# Substitutions in a minibinder against a Gloeobacter Nif11 domain-containing protein

The starting design was a helical minibinder of 79 residues, modelled against a Nif11 domain-containing protein from Gloeobacter. All structures and binding effects here were predicted by computation, not measured.

Target sequence: MATEALKGSELIDCAKANADLGMQVACERCGYGRDEALFFSELKRACAAIGIELEDFDELVIDSRRGIVDEGVEIAPDSTARL

Starting binder: SLEYIKKERILRIIDLLVIIEGRRNPNLKGVLRLIKRIARNNPVDDLIEVLRAEAEKYPPEARELFYKAISIVRFVEAQ

This is the structural model for those sequences.
Amino acid sequence: MATEALKGSELIDCAKANADLGMQVACERCGYGRDEALFFSELKRACAAIGIELEDFDELVIDSRRGIVDEGVEIAPDSTARL
Amino acid sequence: SLEYIKKERILRIIDLLVIIEGRRNPNLKGVLRLIKRIARNNPVDDLIEVLRAEAEKYPPEARELFYKAISIVRFVEAQ
Repeated sequence: MATEALKGSELIDCAKANADLGMQVACERCGYGRDEALFFSELKRACAAIGIELEDFDELVIDSRRGIVDEGVEIAPDSTARL
Repeated sequence: SLEYIKKERILRIIDLLVIIEGRRNPNLKGVLRLIKRIARNNPVDDLIEVLRAEAEKYPPEARELFYKAISIVRFVEAQ
């Protein structure tokens, strides 16, 4: 039909590809509009089918965004205690 | 082609496996990188056989990661 609410492997692929743009953007691009609860529920189901228990959407985000840090000075949001 | 699209999807989902399981089990990152290399370097049609054969060389915890990779291949192929 008109919506392309992705399921299964296509959903995992879409969610991973859009994870760095945030859950709201990924949700819309994966065909769930603004229904983030359904989006994440279906994403968890798809991950469970391949043995991945997804706890939080942010687990899809790779280290590059989570760690804006490179080898030099740390600029992580909560790194002030380490300076 | 369909084979290229399927391969790229498998690789992308395996990247997710590597990130999540590598974070949870840092000692298994070497195995996870091997799984990714196997997936990249073999045709989709051979992946399950190659992954299963390699899994036999590892103890249960590492072997489970190979089984998860096999599940990914099957999951994509079922789509």

The binder met the target with helices 1 and 4. Along helix 1, Ile13, Leu16, Leu17 and Ile20 formed a hydrophobic strip over target Ile12, Ile52 and Leu60. Arginines flanked it: binder Arg9 and Arg12 paired with target Asp13, while binder Arg23 and Arg24 paired with target Asp63 and Glu59, respectively. Helix 4 lay across target Ile50 and Gly51, and the binder's terminal Gln79 rested on target Ser9.

Each step was compared with the template, meaning the best design up to that point. Below, residues belong to the binder unless marked as the target's.

## Histidine in place of Lys68

Lys68, on helix 4, lay against target Gly51 and hydrogen-bonded to its backbone. Histidine here was expected to reduce affinity. It still touched the glycine but lost the hydrogen bond, probably because the ring lacked lysine's reach. The salt bridge from Arg9 to target Glu10 also disappeared, and lysine stayed.

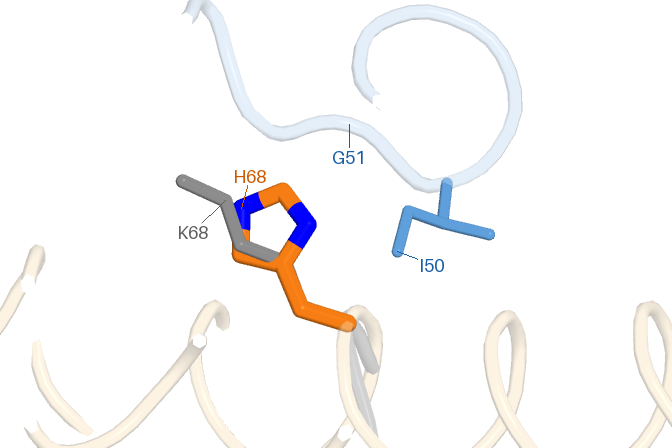
Histidine in place of Lys68 near target Ile50 and Gly51, with the old side chain overlaid in gray, the new one orange and target residues blue. Here and below, any dashes link polar atoms that lie close in one sampled model; only those that persist from model to model count as bonds in the text.

## Proline in place of Val31

Val31, on helix 2, made no lasting contact with the target. Proline left predicted affinity about the same and was not adopted. It made no contact either, and although proline often strains helices, the interface seemed to tolerate it with some loss of helix 4 packing.

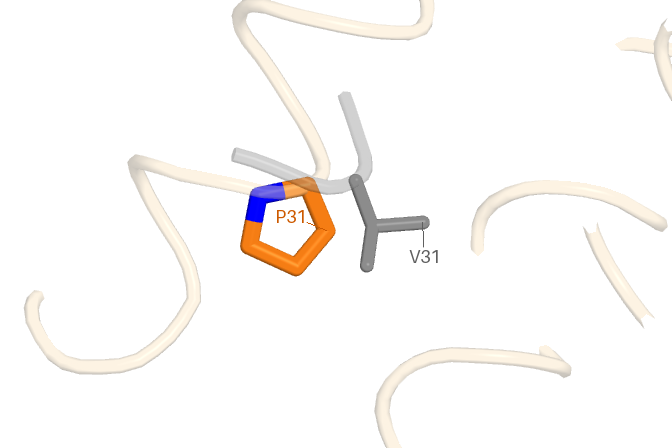
Proline in place of Val31, with no target residue close enough to draw.

## Glutamine in place of Val76

Val76, on helix 4, only grazed target Ser9. Glutamine was expected to reduce affinity, so valine remained. The variant could not be placed reliably on the target, leaving no contacts to explain the loss. Valine may have supported the binder's own hydrophobic packing.

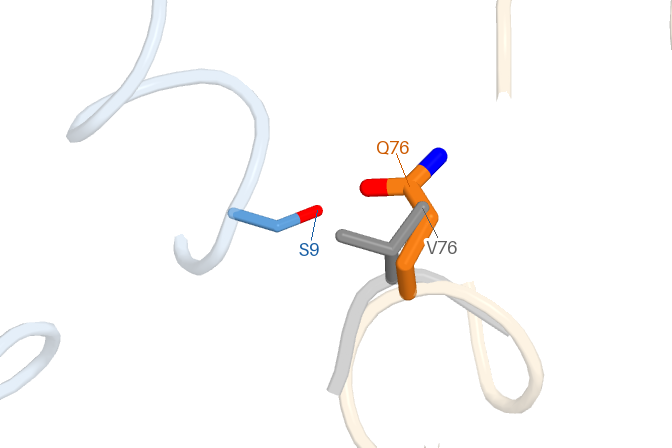
Glutamine in place of Val76, overlaid on the template's pose beside target Ser9.

## Glutamine in place of Leu16

Leu16 sat midway along helix 1, against target Lys16 and Leu60. This substitution was expected to reduce affinity sharply and was discarded. No dependable binding arrangement emerged. A likely reason was that burying a polar amide among nonpolar groups costs it its hydrogen bonds to water.

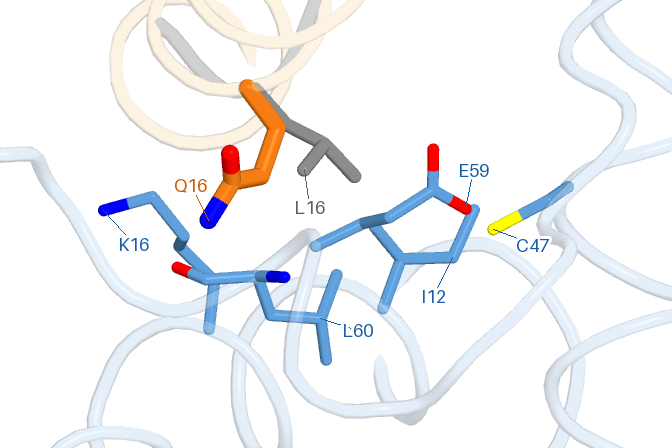
Glutamine in place of Leu16, overlaid on the template's pose among target Ile12, Lys16, Cys47, Glu59 and Leu60.

## Methionine in place of Phe75

Phe75, on helix 4, nestled among target Gly8, Ser9, Ile12, Ala46, Ala49 and Ile50. Methionine was expected to enhance affinity, and this variant became the template.

Methionine gave up target Ile12 and Ala46 but kept the rest, and Ile19 lost touch with target Ile62. Meanwhile, Gln79 gained packing against target Gly8 and hydrogen bonds to the backbone of target Lys7 and Ser9. The slimmer, flexible side chain may have let the binder's end settle closer, so that the benefit came through a neighbour.

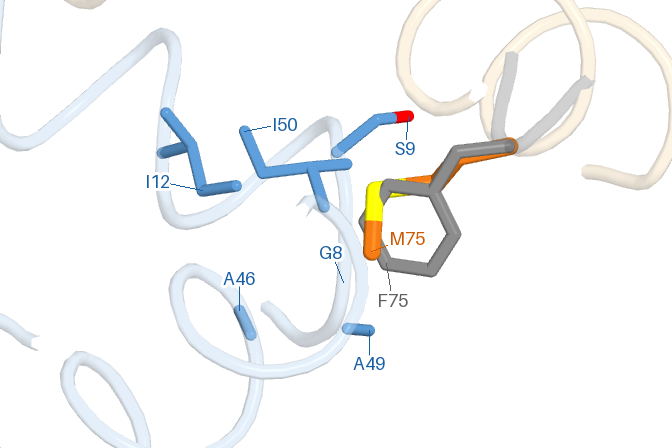
Methionine in place of Phe75, overlaid among target Gly8, Ser9, Ile12, Ala46, Ala49 and Ile50.

## Glutamate in place of Arg33

Arg33, on helix 2, brushed target Asp70 and Glu71. Reversing its charge had little effect on expected affinity, and the template stood. Glutamate made no persistent contact, which suggested that the arginine's passing approach to those acids had contributed little.

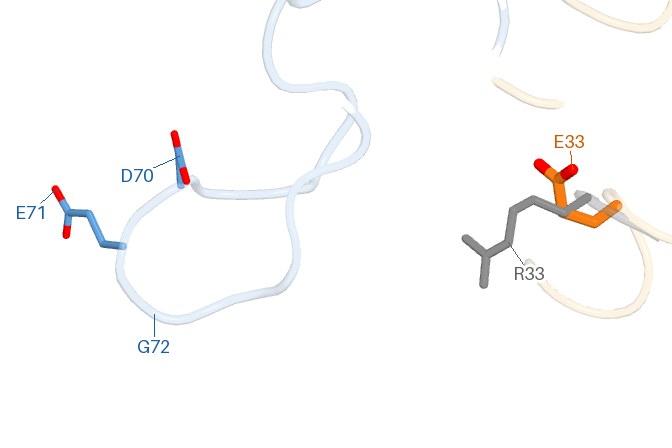
Glutamate in place of Arg33 near target Asp70, Glu71 and Gly72.

## Lysine in place of Met75

Met75 touched target Gly8, Ser9, Ala49 and Ile50. With lysine there, affinity was expected to fall, so methionine was retained. Lysine held on to target Ala49 and Ile50 only. It is also long and flexible, but its charged tip probably suited this largely nonpolar site poorly.

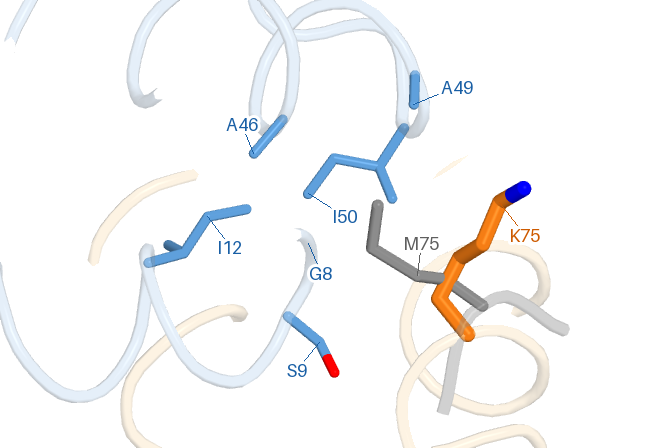
Lysine in place of Met75 among target Gly8, Ser9, Ala49, Ile50 and their neighbours.

## Glutamate in place of Arg37

Arg37, on helix 2, had no stable partner on the target. Predicted affinity was essentially unchanged with glutamate, which was not carried forward. It found no partner either, so charge here apparently mattered little.

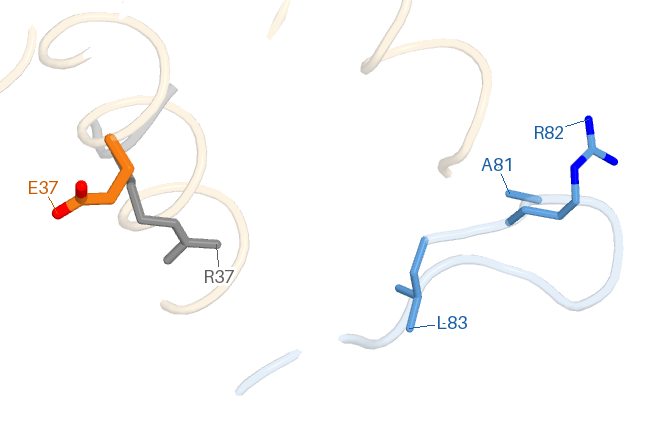
Glutamate in place of Arg37 near target Ala81, Arg82 and Leu83.

## Tryptophan in place of Leu17

Leu17, in the hydrophobic strip, pressed against target Ile52. Tryptophan was expected to reduce affinity greatly and was dropped. It reached the same isoleucine, but the binder shifted. Ile13, Leu16 and Ile19 picked up contacts, while Arg9 lost target Ser9 and Glu10, including a salt bridge. The bulky ring probably could not fit without displacing helix 1.

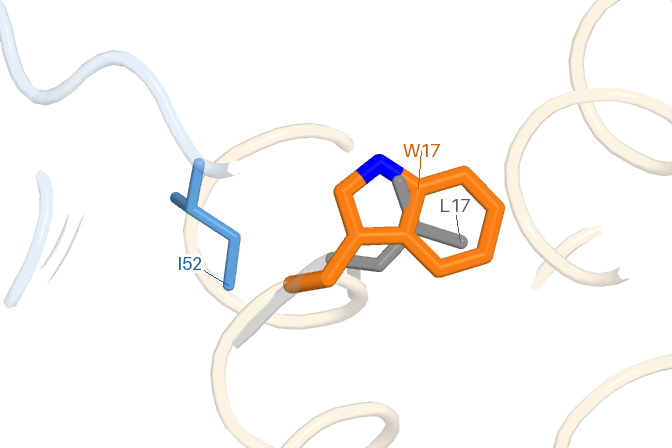
Tryptophan in place of Leu17 beside target Ile52, with the old binder laid onto the new pose.

## Tryptophan in place of Met75

This step put tryptophan where Met75 met target Gly8, Ser9, Ala49 and Ile50. A large reduction in affinity was expected, and methionine stayed. The modelled placement was too uncertain to interpret. Since phenylalanine had fitted and methionine had done better, the larger double ring likely exceeded the available room.

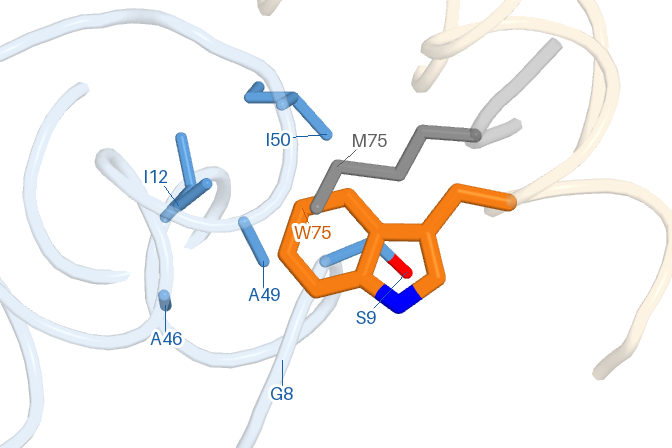
Tryptophan in place of Met75 among target Gly8, Ser9, Ile12, Ala46, Ala49 and Ile50.

## Histidine in place of Arg23

In the template, Arg23 leaned on target Asp63 near the end of helix 1. Histidine was expected to leave affinity much as it was, and arginine was kept. The ring rested on target Ile62 instead, perhaps trading one peripheral contact for another of similar worth.

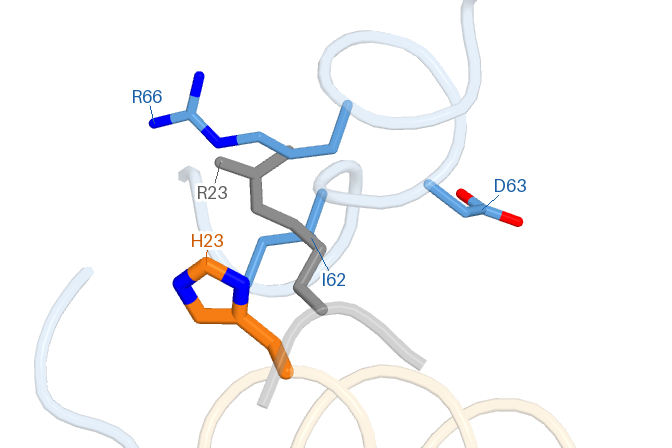
Histidine in place of Arg23 near target Ile62, Asp63 and Arg66.

## Histidine in place of Arg24, glutamine in place of Arg37

Arg24 formed a salt bridge with target Glu59 and a hydrogen bond to the backbone of target Glu53, whereas Arg37 had no lasting contact. Together, the substitutions were expected to reduce affinity, and neither was kept.

His24 merely skimmed target Glu53 and Glu55, and Gln37 stayed unengaged. Losing the bonds of Arg24 was the likelier cause, given that position 37 had tolerated glutamate, though neither substitution was tried alone.

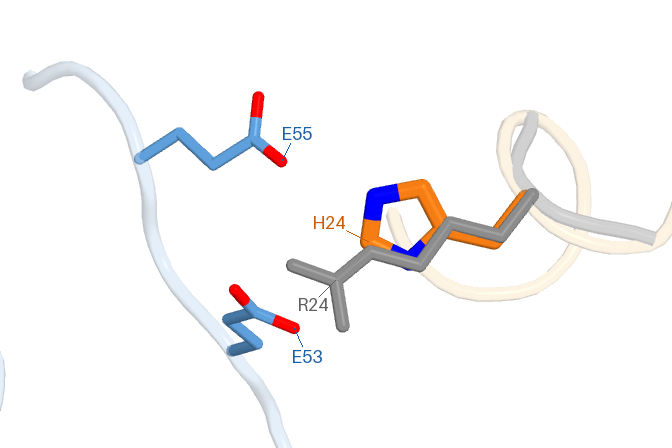
Histidine in place of Arg24, overlaid near target Glu53 and Glu55.

## Methionine in place of Glu77

Glu77 lay on helix 4 without engaging the target. Methionine made no appreciable difference to predicted affinity and was set aside. It did not engage the target either, and small packing changes at Ile19 and Arg23 apparently added up to little.

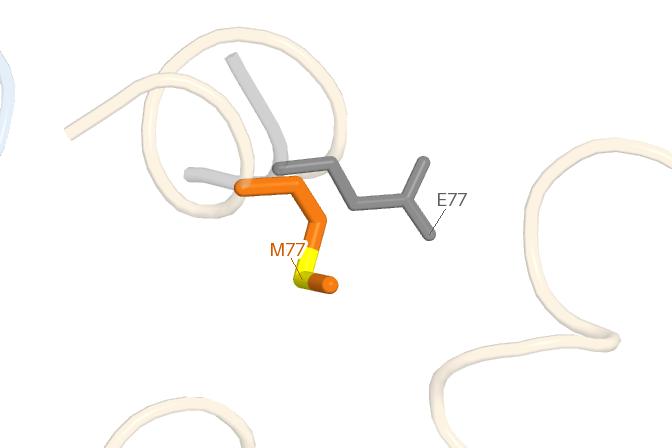
Methionine in place of Glu77, with no target residue close enough to draw.

## Valine in place of Pro26

Pro26, in the loop after helix 1, had no regular contact with the target. Expected affinity held roughly level with valine, so the template was unchanged. No contacts were gained or lost, suggesting that the interface did not depend on proline's rigidity here.

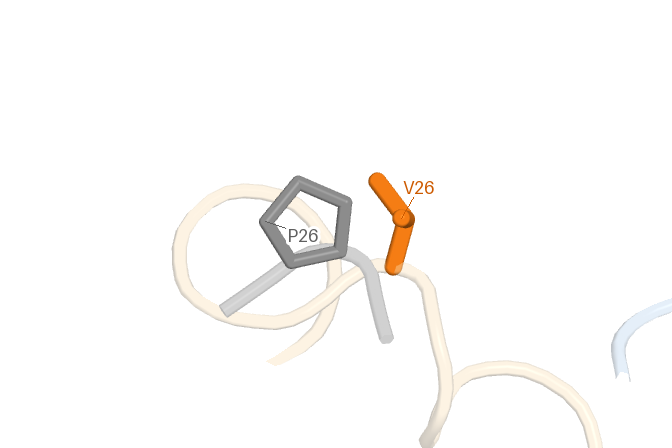
Valine in place of Pro26, with no target residue in range.

## Alanine in place of Arg24, asparagine in place of Gln79

Arg24 bonded to target Glu53 and Glu59, while Gln79 lay against target Gly8 and Ser9 and hydrogen-bonded to target Lys7 and Ser9. Shortening both was expected to reduce affinity, and the pair was rejected.

Ala24 no longer reached the target, and Asn79 kept only a hydrogen bond to target Ser9, without the backbone bonds. Both positions plausibly needed length, but their shares of the loss could not be separated.

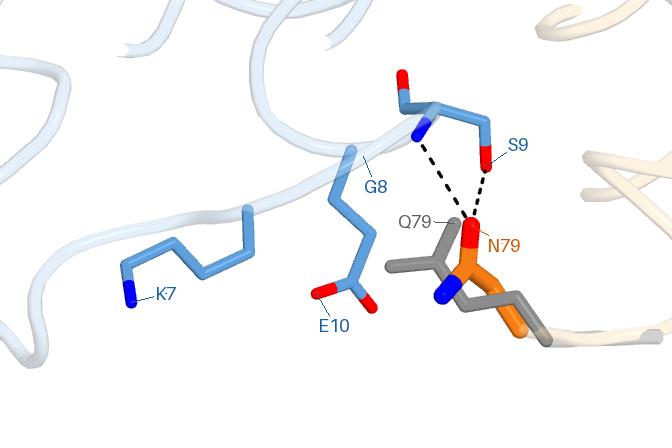
Asparagine in place of Gln79 beside target Lys7, Gly8, Ser9 and Glu10.

## Glutamine in place of Ile19, alanine in place of Ser71

Ile19, on helix 1, touched target Asp63, and Ser71, on helix 4, touched target Ile50. The combination was expected to enhance affinity, and both substitutions entered the template.

Gln19 hydrogen-bonded to target Lys16 and to the backbone of target Glu59, Leu60 and Val61, while Ala71 kept the contact with target Ile50. An amide can satisfy polar groups that isoleucine cannot, and alanine favors helices and suits a nonpolar neighbour. Either or both may have helped.

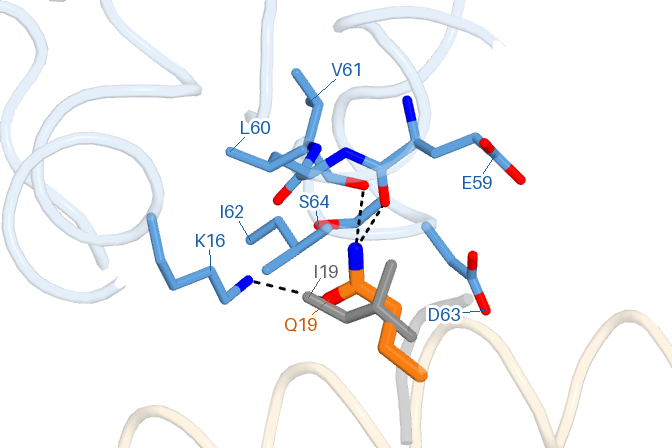
Glutamine in place of Ile19 near target Lys16 and the target stretch from Glu59 to Ser64.

## Arginine in place of Glu8

Glu8, early in helix 1, had no consistent target contact. Arginine was expected to enhance affinity and was carried into the template. It formed a salt bridge with target Asp13. Arg12 gained packing against target Lys16 and Ala17, and Leu16 against target Lys16, although Arg9 lost its bridge to target Glu10. Turning a negative charge positive beside this acidic patch probably replaced repulsion with attraction.

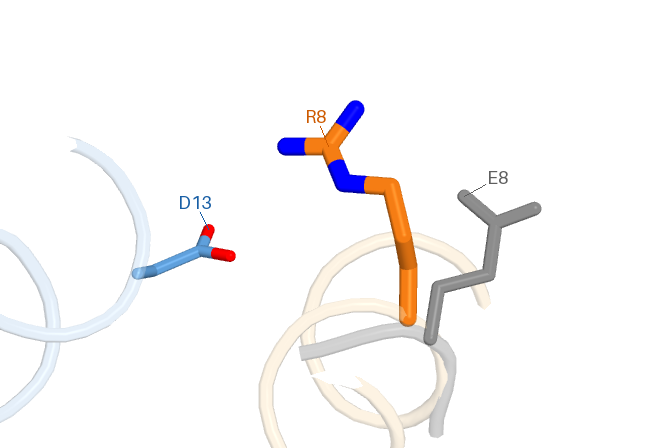
Arginine in place of Glu8 beside target Asp13.

## Glycine in place of Lys68, serine in place of Ala71

Lys68 hydrogen-bonded to the backbone of target Gly51, and Ala71 rested on target Ile50. This step was expected to reduce affinity, so the template stood. Gly68 lost the bond and scarcely reached target Ile50, which Ser71 still contacted. The missing bond echoed the histidine result at position 68, but glycine's tendency to loosen helices or the return to serine could also have contributed.

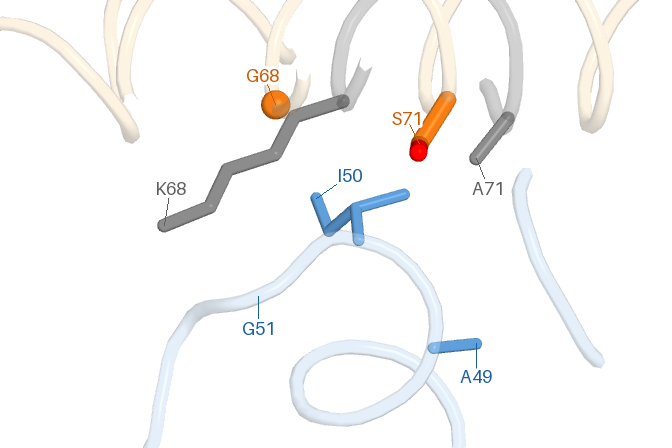
Glycine in place of Lys68 and serine in place of Ala71 near target Ala49, Ile50 and Gly51.

## The resulting design

The best design carried arginine in place of Glu8, glutamine in place of Ile19, alanine in place of Ser71 and methionine in place of Phe75. Together these were expected to enhance affinity greatly over the start, and the interface was predicted with confidence.

Final binder: SLEYIKKRRILRIIDLLVQIEGRRNPNLKGVLRLIKRIARNNPVDDLIEVLRAEAEKYPPEARELFYKAIAIVRMVEAQ

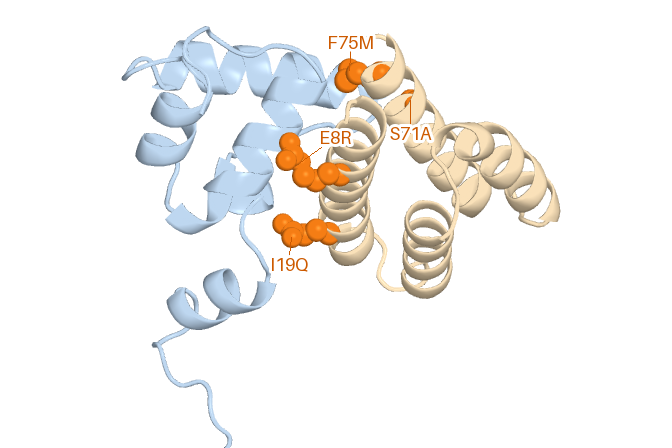
The final complex, with the target pale blue, the binder pale orange and side chains that differ from the start as orange spheres.

## What this target wants from a binder

The predictions favored an aliphatic centre on helix 1, with leucines at 16 and 17. Ile13, Ile20 and Ile72 added packing but were never varied. Around that centre, they favored arginines facing the target's acids: at 8, joining Arg9 and Arg12 on target Asp13, and probably at 24, opposite target Glu59.

At 75, flexible, nonpolar methionine did best. Long polar side chains that reached the target's backbone also appeared useful: Lys68 and, on the evidence of paired substitutions, Gln79 and Gln19, the latter introduced with Ala71.

The predictions argued against glutamine at 16 or 76, tryptophan at 17 or 75, lysine at 75, and shortening the side chains that bonded to the target's backbone at 24, 68 and 79. The single substitutions tried at 23, 26, 31, 33, 37 and 77 made little difference to expected affinity.